User: The target is a DinB family protein from a Chloroflexota bacterium.

Target sequence: MAEITNAEEAHAELDQAREEFRELVLGLSGEEWNHISDNAAWTNGQLCWHVAFTASGGTLRVTRLRQNKDVKPPAPLMAVLNVLSLWLVRIRSRGATPDSVLEFFDERLAATRGAIETVAEDEWGNGGEFLGEQMTVGSSFGFLRGHISEHAAQMRRS

Starting antibody Fv, numbered sequentially along each chain: VH: QVQLLESGGKLVKPGGSLRLSCAASGFSIEFILMIWIRQAPGKGLEWISYIDDLGLYKIYADSLMGRFTISRDNAKNSLYLQMNSLRTEDTAVYYCARFGFYRSKSGYSSLGLDHWGQGTLVTVSS VL: DIVMTQSPLSLPVTPGEPASISCRSSQSLVTKAGVNRLEWYLQKPGQSPQLLIYLASNRASGVPDRFSGSGSGTDFTLKISRVEAEDAGVYYCMQRRKPPLTFGGGTKVEIK

Co-folded model of the target and the binder:
Amino acid sequence: MAEITNAEEAHAELDQAREEFRELVLGLSGEEWNHISDNAAWTNGQLCWHVAFTASGGTLRVTRLRQNKDVKPPAPLMAVLNVLSLWLVRIRSRGATPDSVLEFFDERLAATRGAIETVAEDEWGNGGEFLGEQMTVGSSFGFLRGHISEHAAQMRRS
Amino acid sequence: QVQLLESGGKLVKPGGSLRLSCAASGFSIEFILMIWIRQAPGKGLEWISYIDDLGLYKIYADSLMGRFTISRDNAKNSLYLQMNSLRTEDTAVYYCARFGFYRSKSGYSSLGLDHWGQGTLVTVSS
Amino acid sequence: DIVMTQSPLSLPVTPGEPASISCRSSQSLVTKAGVNRLEWYLQKPGQSPQLLIYLASNRASGVPDRFSGSGSGTDFTLKISRVEAEDAGVYYCMQRRKPPLTFGGGTKVEIK
């Protein structure tokens, strides 16, 4: 992972994530947008909507990691809601277009950009575990690019 | 269009309490770092507090610690400031503002406070 | 706390003439990446403040190019190349290098 130790580097990482997400979305044809992805619960478009939804996740990660705490798995009720989220994505992504998903991504990314601005100079190296990996406040801003890349591999083209 | 509108400012006696509201329109505060600033009559600007998008990180100016509480209700698209144990030096116009980002030629840039409300006047006097 | 000191406190200006406003911080506002975390705001009479310049030298959207910001570290300047009547008001610098966010005392620009 790239080492991120200041706000400017973190924003640059998010800028790169944004460009990669835009390339992913704009690379899908209108027919491909509606094609079922390798994630069988969702079309390619719904998967893009899901990725855009997660762009706001930086606040929770920063909140935990700045205190040297692990980013905890969801509460037991959240595990149940994870199963239900498959249907929530279908419902909430209804009518989503490439352009609307790109706007949604940018709106939600604002939360993660705001989280960057709250990080004190001595907090960038604070950290804990997330999803079985050691992560710092700084490296947490790289999570979104990896998330985009992982879901890009699930797109069904042609 | 982005708009912020403060309300709730009025005359109160020293020791009293007051809750200010800031209603946002033209954008959702759900993902936005929100801020309160005040300006005493004829004086400069003073930052009071900010709150992250989830309400998990709140910080206050030291001089106000313990008397003021920032909160948000994202479902109502509103920001709040609860002011307790008011003093005459709390007399001011209170503004809400948002922390903004802007796409520049070199990428996204953090803007500081790109949109401010109209302000609401709080007067603390016997 | 980072103390922000502006000068002059009052600046009467003839329309069409240049104006220059100074802001000095008690601590450096530059980050390790070389970015100066300073903004300029204008508060016109009877209005709320509006953003003019962000990160020391970048004009906010809709701000005329007669406004420019410069400086680094602890010394910053806002220049208006040719003052217009609509530029009257109080100019504030603000640092966001470290909490608490702090403002300069303001510079009142008056049109003579």

All structures and binding outcomes here come from prediction, and none from measurement.

What does VL R37S do?

Model: It is predicted to be severely damaging. In the starting design, our reference, this CDR-L1 arginine forms salt bridges with target E8 and E117. Serine is short and uncharged, which probably explains why no reliable binding pose emerges.

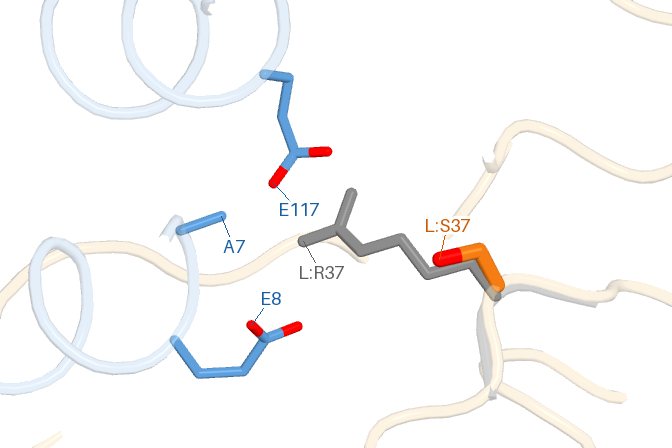
VL R37S is overlaid on the reference pose near target E8 and E117, with the old side chain gray, the new one orange and target residues blue. These views use one predicted model apiece and draw its polar contacts as dashes; the text goes by what most predictions agree on, which may be fewer bonds.

User: And VL V35L?

Model: Heavy damage is predicted. The CDR-L1 valine rests against target E8, and with leucine the model cannot place the antibody confidently. Valine's compact shape may matter here.

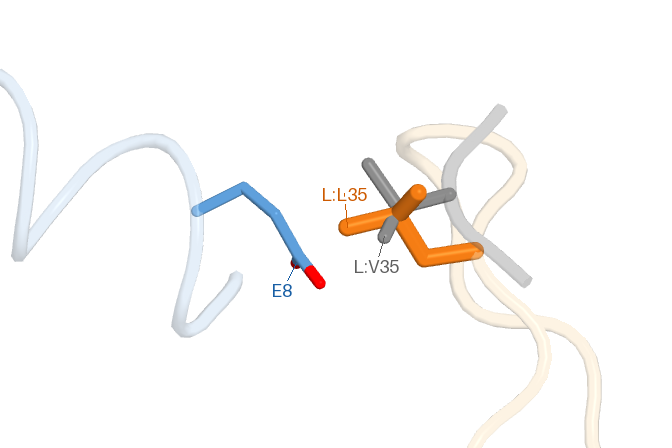
VL V35L is shown beside target E8.

User: What about VH D53V?

Model: This is predicted to be damaging. The CDR-H2 aspartate hydrogen-bonds to target T59 and lies against T59 and A111. Valine's side chain cannot hydrogen-bond, a plausible reason the pose becomes uncertain.

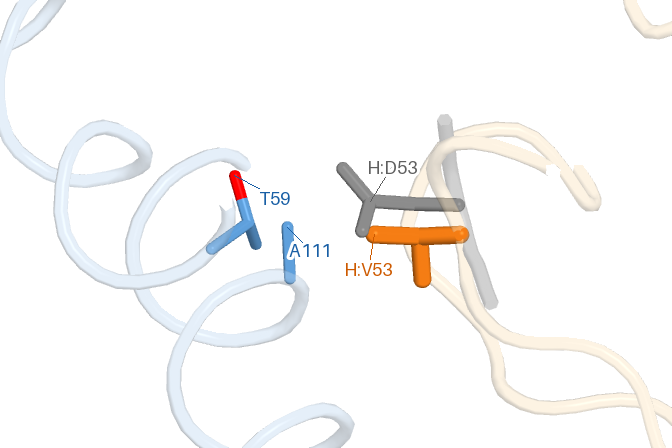
VH D53V is shown with target T59 and A111.

User: How does VH F101E+R103E+Y108F with VL V35L fare?

Model: The set is predicted to be very damaging, with no dependable pose. In the reference CDR-H3, F101 covers target H11, R113, G114 and E117, R103 sits near target R18, and Y108 contacts target R113. VL V35L is harmful enough alone that the VH edits cannot be judged.

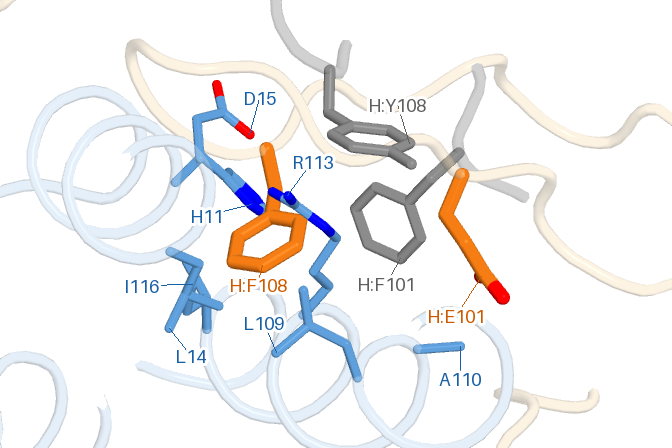
VH Y108F and F101E are overlaid on the reference pose around target H11, A110 and R113.

User: What happens with VH R103Y?

Model: It is predicted to be strongly advantageous and becomes the reference. Arginine puts a positive charge near target R18. Tyrosine instead packs against target R18, D106 and R113 and hydrogen-bonds to R113, so the gain likely combines less repulsion with new contact. Nearby, VH F101 trades target H11 and R113 for A110, while VH Y108 picks up H11.

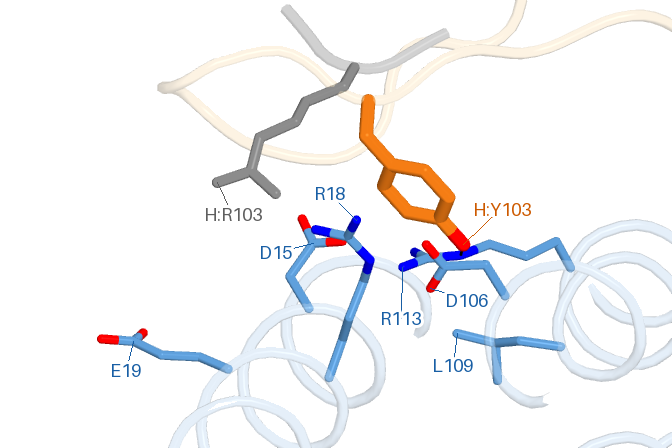
VH R103Y is shown among target R18, D106 and R113.

User: And VL R37K?

Model: Lysine is predicted to be tolerated, ranking about level with the reference, which stays. It keeps the positive charge and the salt bridges to target E8 and E117.

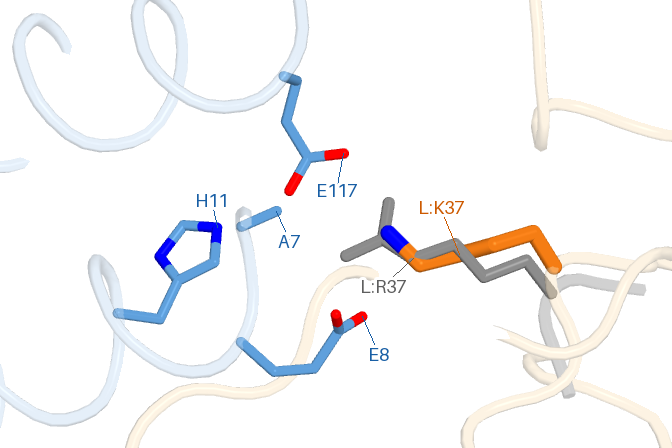
VL R37K is shown with target E8 and E117.

User: What of VH Y57H+Y108F with VL A33S+K98S?

Model: Together they are predicted to be advantageous, and all four enter the reference. VL S33 still touches target E8 and adds a hydrogen bond to target N6. VH H57 keeps tyrosine's contacts with target R66 and T118. VH F108 stays on target H11 and R113, although a backbone hydrogen bond with target D15 disappears. VL position 98 gives up a marginal touch on target E121.

Elsewhere, VH L33 gains contact with target T118, and VH F101 with target R113 and G114. No single edit can be credited.

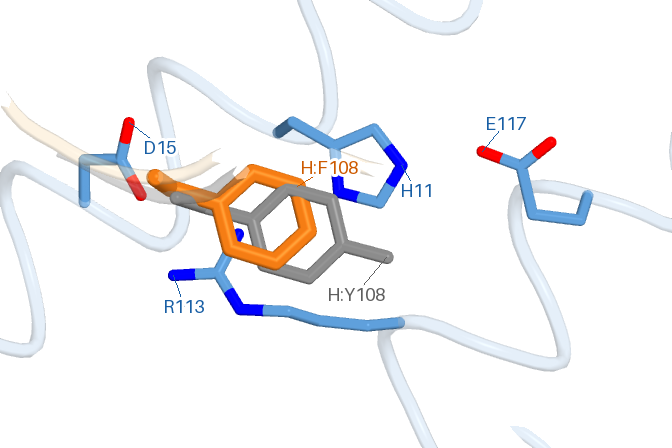
VH Y108F is shown near target H11, D15 and R113.

User: How about VH L33V+Y50L with VL T31Y+R37K?

Model: This candidate is predicted to be badly damaging and has no trustworthy pose. It shrinks VH L33 and Y50, which lie on target T118, and puts a bulky ring in place of VL T31, which hydrogen-bonds to target E8. VL R37K is tolerated in the previous reference, but the blame here cannot be divided.

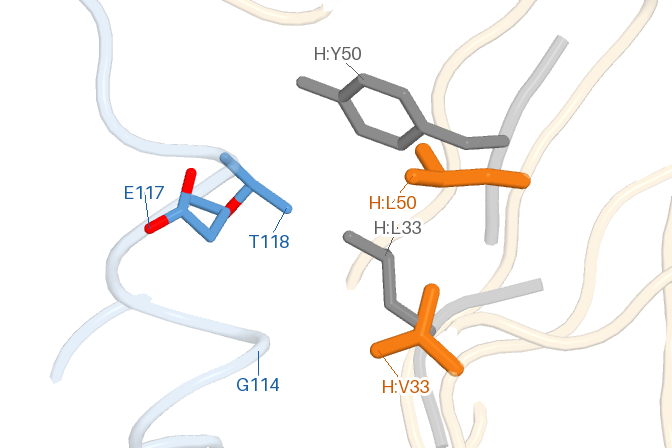
VH L33V and Y50L are shown near target E117 and T118.

User: And VL P99I?

Model: The edit is predicted to be damaging. Neither residue makes lasting contact with the target, so contacts do not explain it. Proline may help hold CDR-L3 in shape.

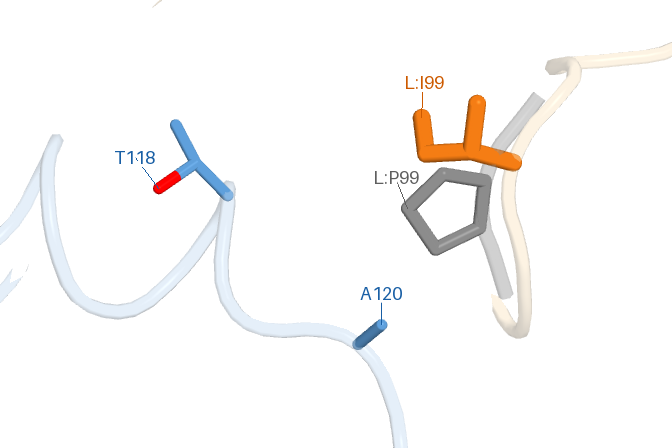
VL P99I is shown with target T118 and A120.

User: What does VH F108K do?

Model: It is predicted to be tolerated, with no clear gain, so F108 stays. Lysine loses the ring's contacts with target H11 and R113, but VH F101 takes up H11, perhaps compensating. VH Y103 switches its hydrogen bond from target R113 to the backbone of target D106.

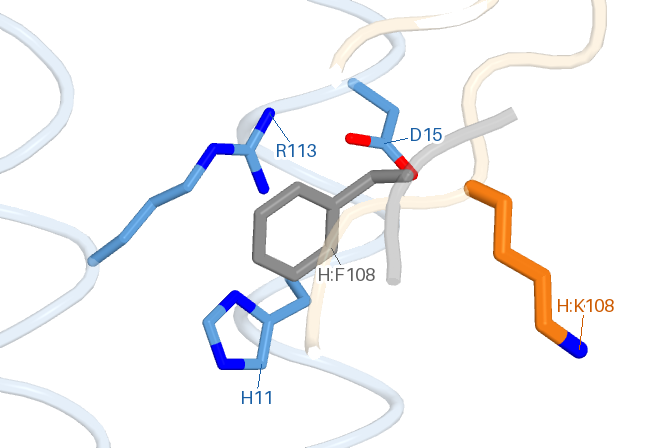
VH F108K is shown near target H11 and R113.

User: And VH F99L?

Model: Leucine is predicted to be advantageous and joins the reference. Like phenylalanine, it packs against target E117, while VH L33 loses contact with target T118. The contacts leave the gain unexplained, though a smaller side chain may fit this part of CDR-H3 more easily.

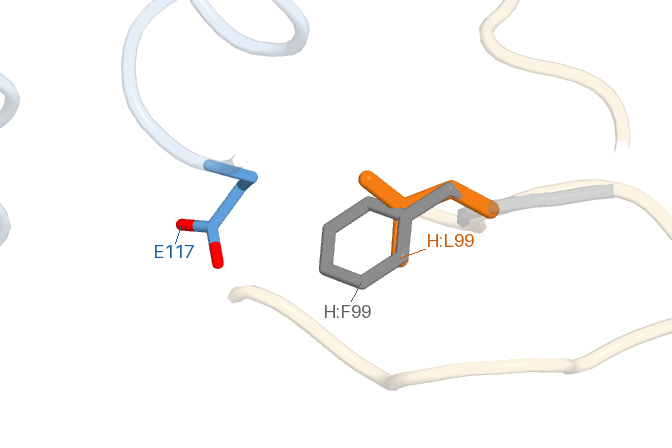
VH F99L is shown beside target E117.

User: What about VH L54I+L56M+F108A with VL R97S?

Model: The combination is predicted to be damaging. In CDR-H2, I54 keeps target T59 and L60, and M56 adds target L60 to its T63 contact. However, VL S97 loses the salt bridge to target E121, and VH A108 keeps target R113 but loses H11.

VH F101 shifts from target A110 to H11, and VH Y103 loses its contact with target R18 and its hydrogen bond to R113. Any of these losses could contribute.

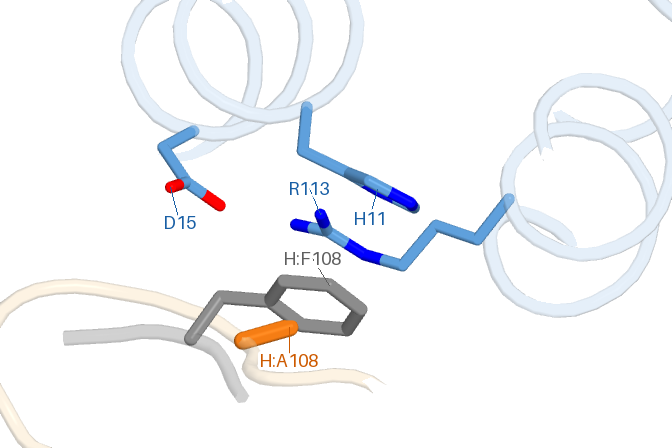
VH F108A is shown near target H11 and R113.

User: How does VL R37Y fare?

Model: Severe damage is predicted. The salt bridges give way to faint contact with target A7, E8, H11 and E117, and VL S33 loses its hydrogen bond to target N6. Bulk apparently cannot replace charge here.

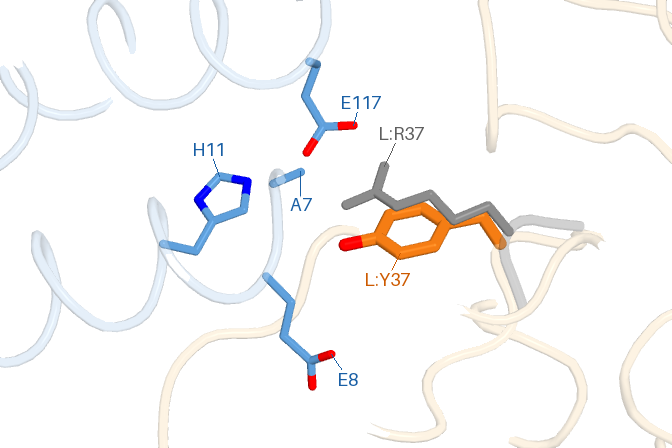
VL R37Y is shown among target A7, E8, H11 and E117.

User: And VL V35Y?

Model: Tyrosine is predicted to be damaging. It still contacts target E8, but VH F101 loses target A110. Both larger residues tried here do worse than valine, suggesting limited room, though the contacts do not show why.

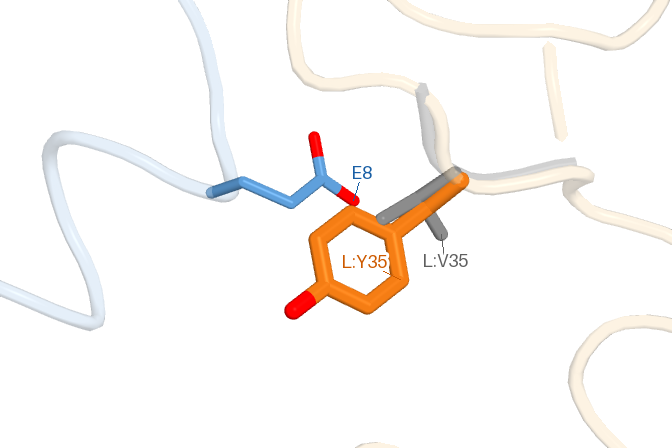
VL V35Y is shown beside target E8.

User: What does VL R37K do in the current reference?

Model: Here it is predicted to be damaging, although the salt bridges to target E8 and E117 remain. The contacts do not explain the difference from its earlier result. An edit tolerated in one background may not carry over to another.

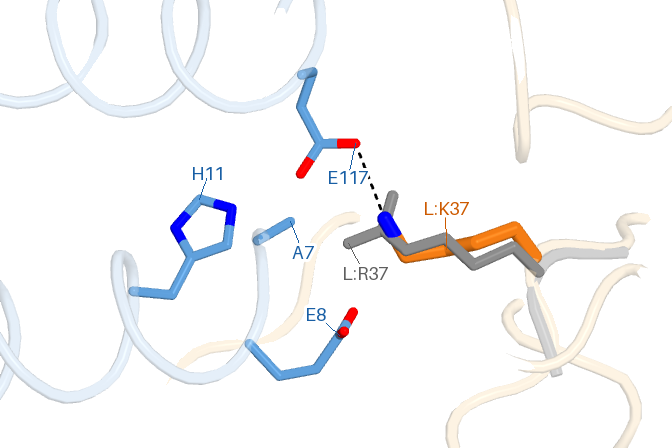
VL R37K is shown near target E8, H11 and E117.

User: And VL R37D?

Model: It is predicted to be highly damaging, leaving no credible pose. Aspartate removes the positive partner of target E8 and E117 and probably repels them.

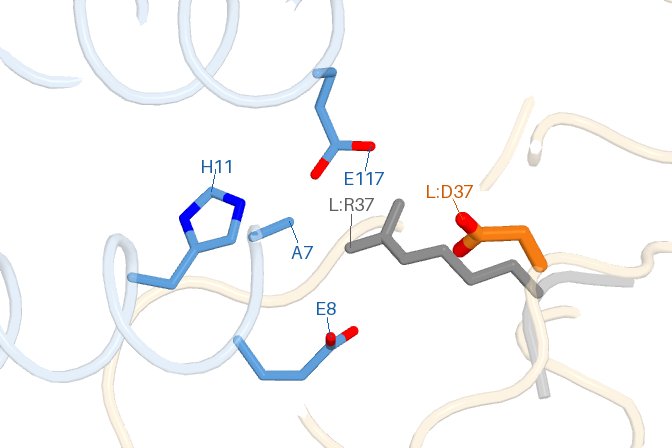
VL R37D is overlaid on the reference pose near target E8 and E117.

User: What about VH F101K+F108E with VL S33R+R97N?

Model: These edits are predicted to be very damaging, and the pose is unresolved. They remove the VH F101 ring from target A110, R113 and G114, and the VH F108 ring from target H11 and R113. They also replace VL S33 and R97, the partners of target N6 and E121. Their separate effects are unknown.

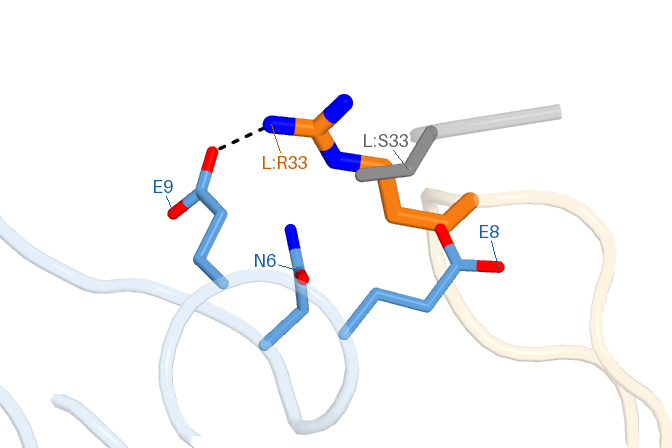
VL S33R is shown near target N6, E8 and E9.

User: Which design is best overall, and what does this target want?

Model: The best is the reference reached with VH F99L, carrying VH Y57H+F99L+R103Y+Y108F and VL A33S+K98S. It is predicted to be far better than the start, with a confidently modelled interface.

Final sequence: VH: QVQLLESGGKLVKPGGSLRLSCAASGFSIEFILMIWIRQAPGKGLEWISYIDDLGLHKIYADSLMGRFTISRDNAKNSLYLQMNSLRTEDTAVYYCARLGFYYSKSGFSSLGLDHWGQGTLVTVSS VL: DIVMTQSPLSLPVTPGEPASISCRSSQSLVTKSGVNRLEWYLQKPGQSPQLLIYLASNRASGVPDRFSGSGSGTDFTLKISRVEAEDAGVYYCMQRRSPPLTFGGGTKVEIK

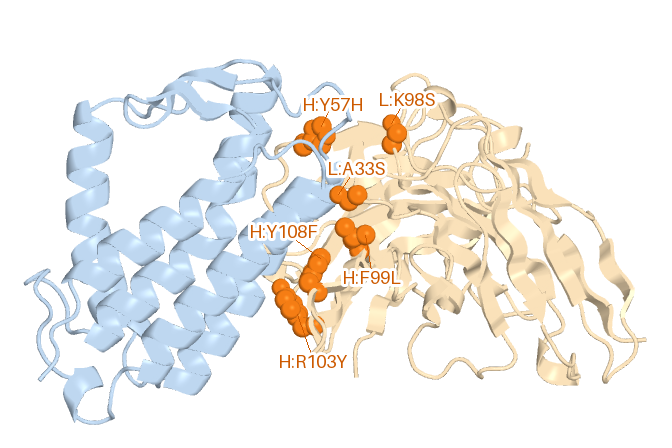
The final complex shows the target in pale blue, the binder in pale orange and the changed side chains as orange spheres.

The predictions favor positive charge facing the target's acidic residues. VL R37 pairs with E8 and E117 and is best left as arginine. VL R96, R97 and K32 pair with target E117, E121 and E9 respectively, though none is tested alone. Around target N6 and E8, the best design uses compact side chains: VL T31, S33 and V35.

Facing target R18 and R113, the predictions strongly favor tyrosine over arginine at VH 103. They also favor leucine at VH 99 and a hydrogen-bonding aspartate at VH 53, beside target T59. VH F31 and F101 supply aromatic packing along the target helix from E107 to G114, while VH 108 tolerates lysine as well as phenylalanine.

The predictions argue against neutral or acidic residues at VL 37, larger ones at VL 35, arginine at VH 103, valine at VH 53, and replacing VL P99 with isoleucine.